The target is a helix-turn-helix domain-containing protein from Bartonella, possibly just one domain of it.

Target sequence: MIFDDGDRYVTTRECAQLFSVSTTTIRNWVLQGLFPEPYKLGRAVRWRKKEILAFTPKKNKEQIGVN

Starting nanobody, numbered sequentially rather than by an antibody scheme: QVQLVESGGGSVQAGGSLRLSCVASGDTSNIRIYGWFRQAPGKEREGVAALSTRLGLTYYADSVKGRFTVSLDNAKNTVYLQMNSLKPEDTALYYCAAVRVKPDSSGNPVPEVYWGQGTQVTVSA

Modelled complex:
């Protein structure tokens, strides 16, 4: 379920679908500080759905740069 | 460029309802997420609700689930926050936000966040 039904984790592919961009773009956004940092589970990367939908650039990478 | 203008705030007794509106203008076709945030005096700004424009997905903070509903009228470029069963704890300045995704000068998609000026909601006991 894609609504607030617990601690669902989403993949890079799911994030890409949400924003209508490529998975490469999602990865680049993370590296640039423009997207929330994922949780790493071994080699897998995951985000909590709620953090993506309430998206705010991370404070520690405060090149927010949005105008 | 995106401009967001909120309206619908005001004073209401506990248990009452208000409906906030946020009209988006400018380059609205690339907006991927609308969000509602609020900031009460002495507190950090917090996310209240969000909506994905492409998938229709919604998110709500636990404190408002079952009481608040976010919706979008694409034809009017207007996002709404219906607030029912209001409590004094809901008193805050409410902001609309939008995440737009557009290519930069190198052609790479870049997200930009736009904020409205806010509309005050005051809930009396």

All structures and binding outcomes here are computed predictions, and none comes from an experiment.

## Trial 1: Arg54→Tyr + Thr58→Val

The starting nanobody is our first template, the best design so far. In its CDR2 loop, Arg54 grazes target Ser20 and Thr58 rests against target Phe3.

The mutations are predicted to diminish binding. No reliable bound structure emerges, so the cause is unclear.

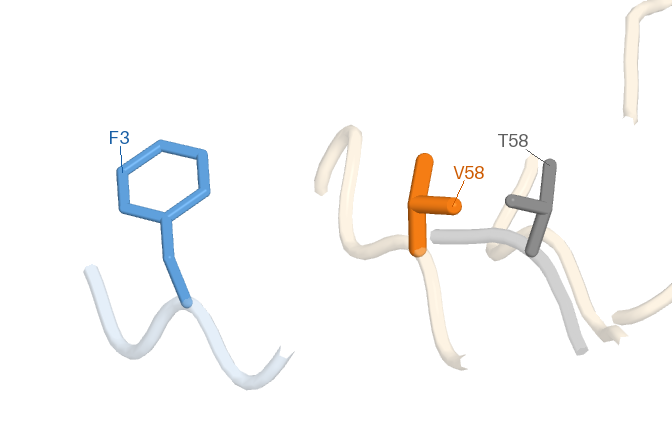
Thr58→Val near target Phe3, with the old side chain gray, the new one orange and target residues blue. Dashes in these pictures mark polar contacts in a single prediction; the text counts only contacts that most of the models share.

## Trial 2: Pro109→Asn + Pro111→Ile

In CDR3, Pro109 touches target Thr25 and hydrogen-bonds through its backbone to target Trp29. Pro111 lies against the target's Trp29 and Leu34.

This variant is inferior by the score and has no dependable placement. Proline restricts the backbone, so losing both may loosen the loop facing Trp29.

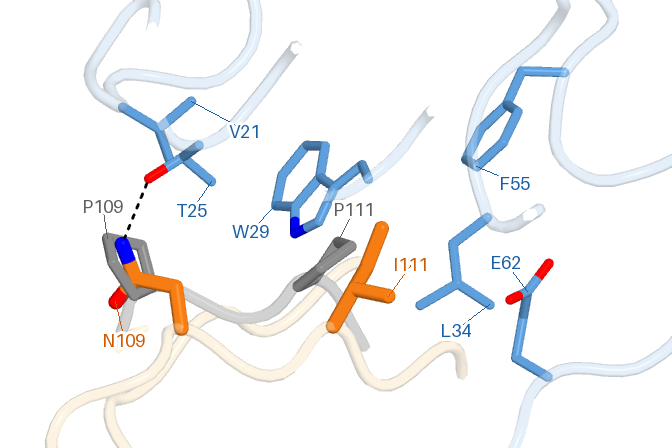
Pro109→Asn + Pro111→Ile with target Thr25, Trp29 and Leu34.

## Trial 3: Arg54→Lys + Val113→Ser

Arg54 only brushes target Ser20, and CDR3's Val113 makes similarly light contact with target Phe55.

The pair is predicted to boost binding and becomes the template. Lys54 still just reaches Ser20, but Ser113 sits against the target's Thr56 and Pro57 and makes a backbone hydrogen bond to its Asn60. The binder's Pro111 and Trp115 gain contacts with Pro57 and Thr56, respectively. A smaller side chain may let CDR3 settle closer, although neither mutation is tested alone.

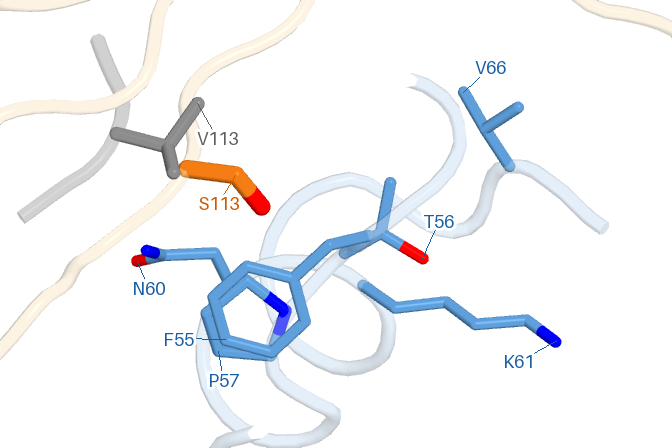
Val113→Ser with target Phe55, Thr56, Pro57 and Asn60.

## Trial 4: Ala50→Leu + Glu112→Ser

Ala50 in CDR2 touches target Leu53, while Glu112 in CDR3 forms a salt bridge with target Lys59.

Predicted binding is about unchanged, and the template stays. Leu50 keeps the Leu53 contact, but binder Tyr59 loses it, and the salt bridge disappears. New contacts with the target's Gln17, Leu18 and Ser20 may offset those losses.

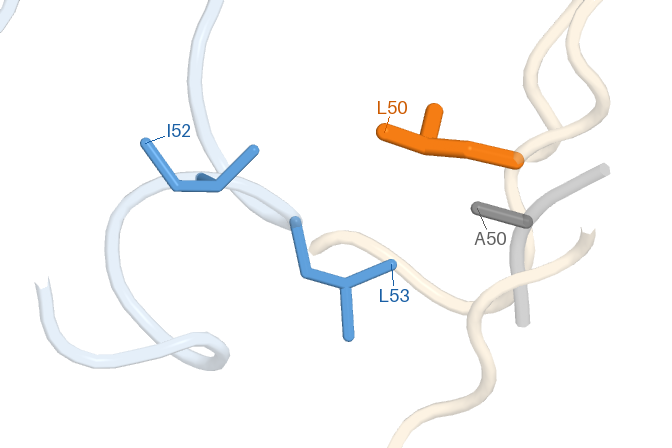
Ala50→Leu beside target Ile52 and Leu53.

## Trial 5: Val99→Ile + Glu112→Ser

CDR3's Val99 leans on target Phe19, and Glu112 pairs with target Lys59.

By the score this is roughly a tie, so the template holds. The nanobody shifts, Ile99 reaches target Phe55 as well as Phe19, and framework Lys65 forms a salt bridge with target Asp5. Either these gains compensate, or the lost bridge to Lys59 is worth little.

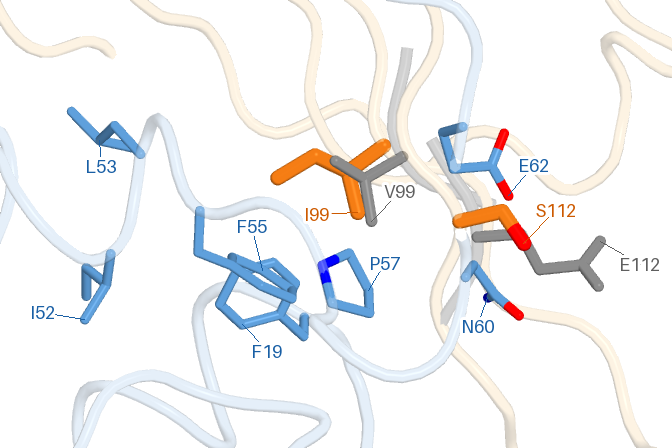
Val99→Ile + Glu112→Ser with target Phe19, Phe55, Asn60 and Glu62.

## Trial 6: Arg32→Gly + Pro111→Met

Arg32 in CDR1 lies along target Phe19 and Ser20, hydrogen-bonding to Phe19's backbone. Pro111 nestles among the target's Trp29, Leu34, Phe55 and Pro57.

The changes are predicted to diminish binding sharply, leaving no credible complex. Glycine cannot replace arginine's side-chain hydrogen bond, and flexible methionine may fit poorly where a compact ring sat.

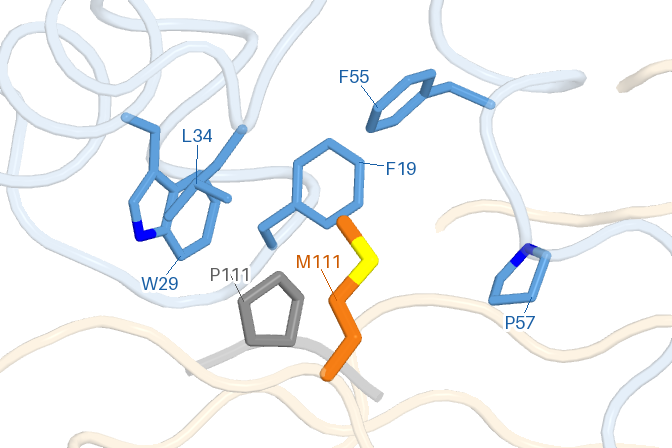
Pro111→Met among target Trp29, Leu34, Phe55 and Pro57.

## Trial 7: Pro111→Ile + Ser113→Ile

Pro111 occupies that same hydrophobic patch, while Ser113 meets the target's Thr56, Pro57 and Asn60.

The result is far inferior by the score, with no trustworthy binding arrangement. Two bulky, branched side chains may keep CDR3 from lying close, despite their hydrophobicity.

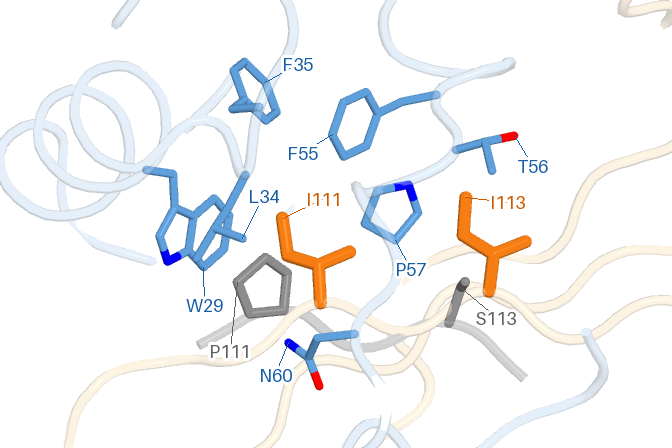
Pro111→Ile + Ser113→Ile with target Trp29, Phe55, Pro57 and Asn60.

## Trial 8: Ser52→Thr + Ser113→Thr

Each mutation adds a methyl group. CDR2's Ser52 skims target Leu18, and Ser113 adjoins target Thr56 and Pro57.

Together they are predicted to diminish binding, and the nanobody's position becomes uncertain. One or both sites may lack room for a branched side chain.

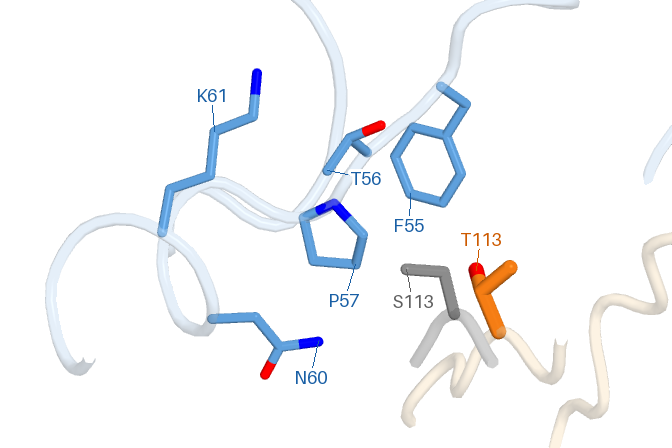
Ser113→Thr near target Thr56, Pro57 and Asn60.

## Trial 9: Arg32→Glu + Pro111→Val

Arg32 hydrogen-bonds to the backbone of target Phe19, and Pro111 sits in the patch around target Trp29.

By the score, the variant is much inferior, and no clear complex forms in the prediction. Glutamate reverses the charge and cannot donate arginine's hydrogen bond, while valine lacks proline's backbone constraint. Either could account for the drop.

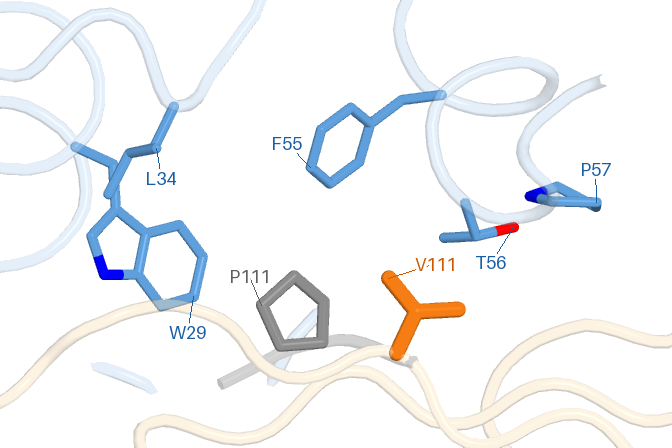
Pro111→Val among target Trp29, Leu34, Phe55 and Pro57.

## Trial 10: Arg32→Leu + Thr58→Ile

Arg32 contacts target Phe19 and Ser20, whereas Thr58 has no consistent partner in this template.

The pair is predicted to diminish binding greatly, and its contacts cannot be read reliably. Losing arginine's reach and hydrogen bond is a plausible cause, though Ile58 may contribute.

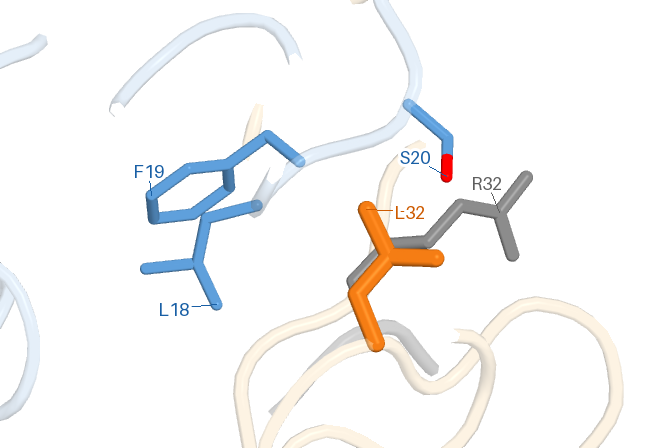
Arg32→Leu beside target Leu18, Phe19 and Ser20.

## Trial 11: Pro111→Ala + Ser113→Asn

Both original residues touch target Pro57, with Pro111 also meeting the aromatic rings of target Trp29 and Phe55.

This design is markedly inferior by the score and lacks a convincing placement. Alanine may underfill the hydrophobic patch, while asparagine may crowd the target's loop.

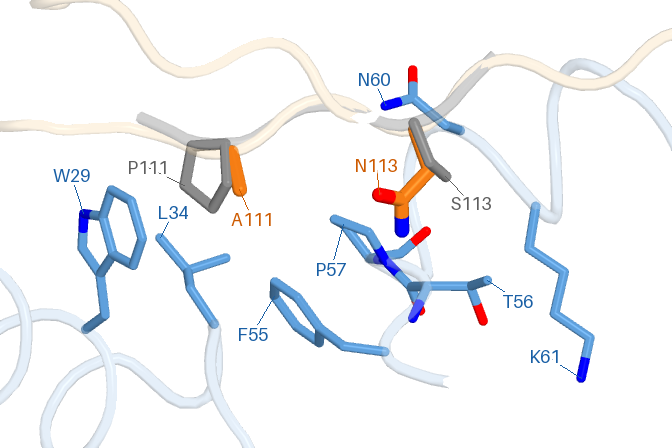
Pro111→Ala + Ser113→Asn, laid onto the template's pose, with target Trp29, Phe55, Pro57 and Asn60.

## Trial 12: Leu57→Met + Glu112→Ser

CDR2's Leu57 touches Met1 at the target's N-terminus, and Glu112 holds its salt bridge to target Lys59.

Superior by the score, this variant becomes the template. The nanobody shifts, bringing Met57 against the target's Leu18, Lys49 and Leu53, and binder Val101 against target Phe19. Ser112 only grazes target Pro57. Since both earlier Glu112→Ser pairs tied, flexible methionine reaching the target's helices is the likelier explanation, though it is not isolated.

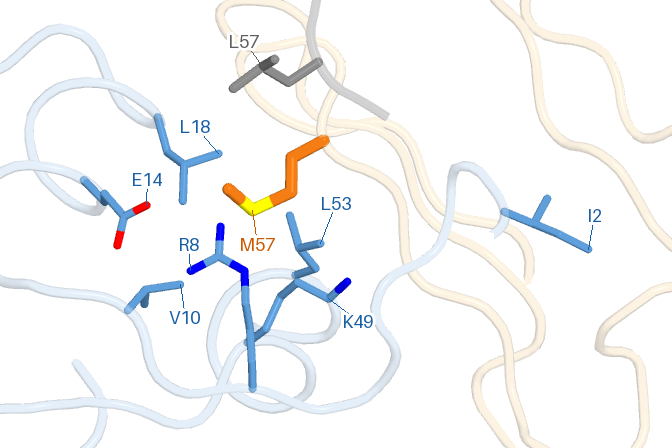
Leu57→Met with target Val10, Glu14, Leu18, Lys49 and Leu53.

## Trial 13: Ala50→Leu + Val99→Ile

Ala50 still touches target Leu53, while Val99 now rests on target Pro57.

Although each mutation appeared in an earlier tie, here they are predicted to diminish binding. Leu50 keeps Leu53 and Ile99 adds target Phe19 and Phe55, but the nanobody moves. Despite new hydrogen bonds, its Ile33, Leu55 and Tyr59 lose target Leu53, Leu18 and Lys50, respectively. The extra bulk may disturb neighboring packing.

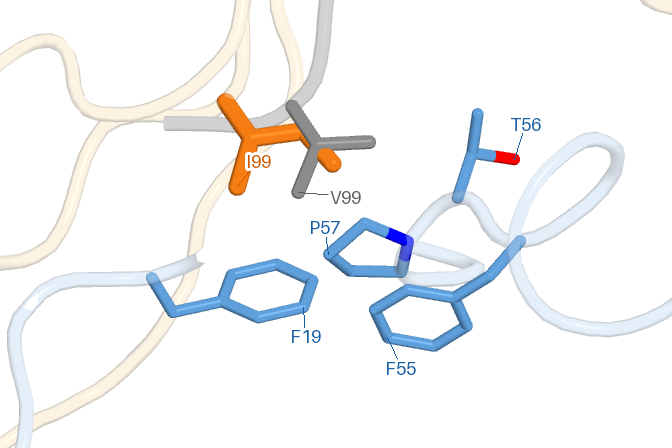
Val99→Ile near target Phe19, Phe55 and Pro57.

## Trial 14: Ala50→Leu + Thr58→Asp

Ala50 faces target Leu53, and Thr58 now makes a backbone hydrogen bond to target Lys49.

The combination is far inferior by the score, yielding no dependable structure. Crowding by leucine, the new charge or their interplay could be responsible.

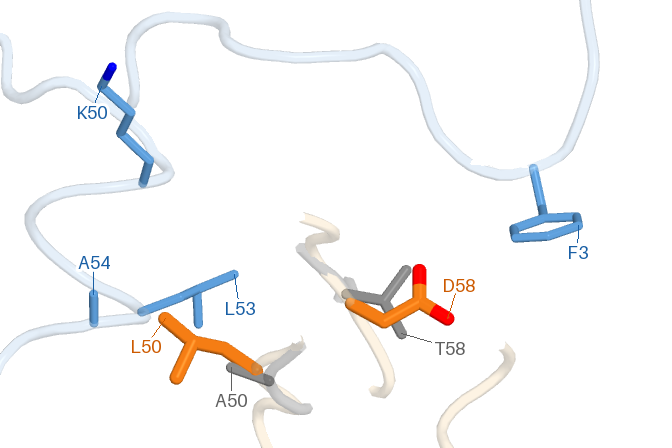
Ala50→Leu + Thr58→Asp, laid onto the template's pose, with target Phe3, Lys50, Leu53 and Ala54.

## Trial 15: Thr58→Asp + Lys102→Gly

Thr58 bonds through its backbone to target Lys49, while CDR3's Lys102 has no lasting target contact.

These mutations are predicted to boost binding, and both enter the template. Asp58 keeps the hydrogen bond, and Gly102 still has no regular partner. Binder Ser52 and Met57 gain target Leu18 and Val10, respectively, while binder Pro109 loses target Thr25.

The contacts do not clearly explain the gain, though a more negative binder may suit the target's lysines. Aspartate is evidently tolerated here, so the previous drop probably involves Leu50.

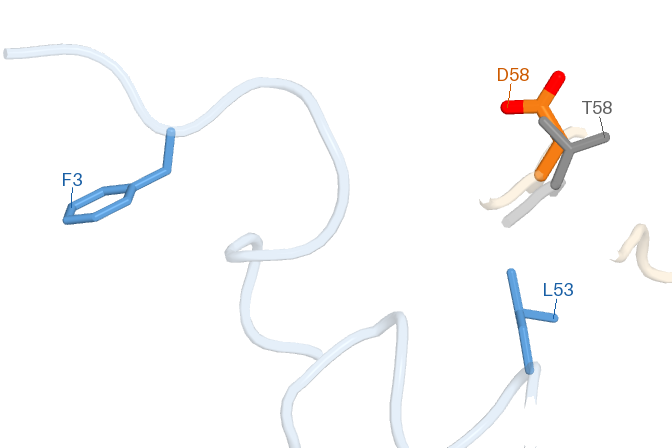
Thr58→Asp with target Phe3 and Leu53.

## Trial 16: Ser112→Asp + Ser113→Val

In this template, Ser112 hydrogen-bonds to the backbone of target Asn60, and Ser113 to that of target Pro57.

Replacing them is predicted to diminish binding steeply. The nanobody shifts, Asp112 finds no stable partner, and Val113 touches Pro57 without the hydrogen bond. Both replacements lack a hydroxyl to donate to the target's backbone, which likely matters.

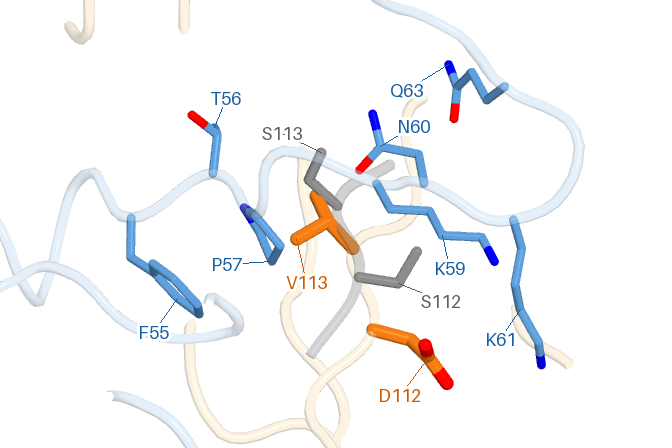
Ser112→Asp + Ser113→Val along target Pro57, Lys59 and Asn60.

## Trial 17: Val101→Gln + Gly102→Tyr

In CDR3, Val101 contacts the target's Phe19 and Trp29, while Gly102 touches nothing consistently.

By the score, the variant is greatly inferior, with no reliable placement. Polar glutamine may suit those aromatic rings poorly, and tyrosine may crowd or reshape the loop.

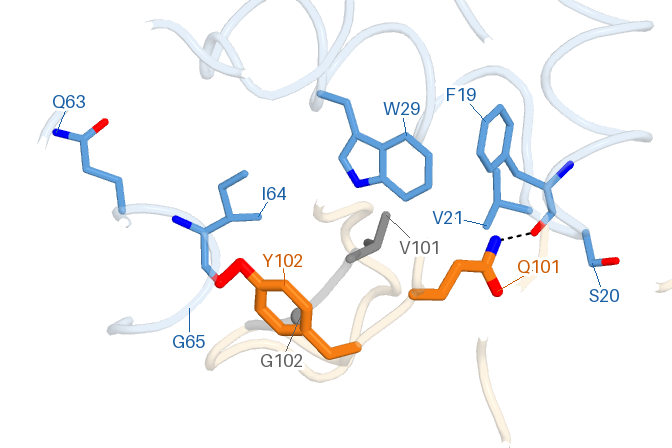
Val101→Gln + Gly102→Tyr with target Phe19, Val21 and Trp29.

## What this target wants

The best design comes from trial 15 and carries Arg54→Lys + Leu57→Met + Thr58→Asp + Lys102→Gly + Glu112→Ser + Val113→Ser. It is far superior to the start by the score, and its interface is predicted with moderate confidence.

Final sequence: QVQLVESGGGSVQAGGSLRLSCVASGDTSNIRIYGWFRQAPGKEREGVAALSTKLGMDYYADSVKGRFTVSLDNAKNTVYLQMNSLKPEDTALYYCAAVRVGPDSSGNPVPSSYWGQGTQVTVSA

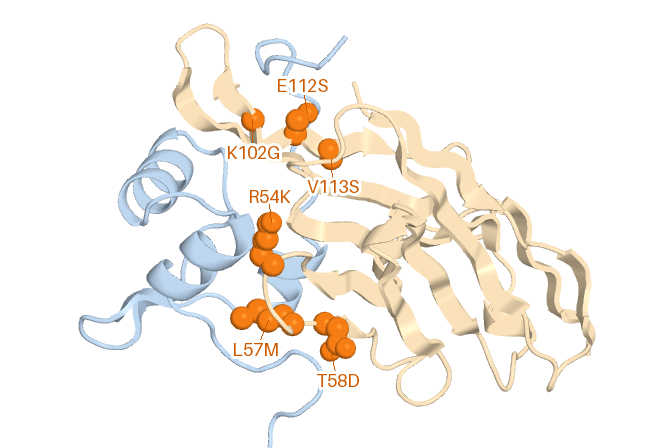
The final complex, with the target pale blue, the binder pale orange and side chains that differ from the start as orange spheres.

The predictions favor compact hydrophobic residues on the target's aromatic patch of Phe19, Trp29 and Phe55, supplied by the binder's Val101, Pro109 and Pro111. Beside that patch, they favor keeping binder Arg32 to reach Phe19's backbone. Along the target's loop from Thr56 to Asn60, they favor small hydrogen-bond donors, namely serine at binder position 113 and, less decisively, 112.

Against the target's helices, the favored CDR2 has a small Ala50, a flexible Met57 and a backbone hydrogen bond from position 58, with Leu55 and Tyr59 adding nonpolar contact.

The predictions argue against replacing the binder's Arg32 or Pro111, enlarging Ser113, making Val101 polar or adding bulk at position 50 once Met57 is present. Because every trial changes two residues, these single-position preferences remain inferences.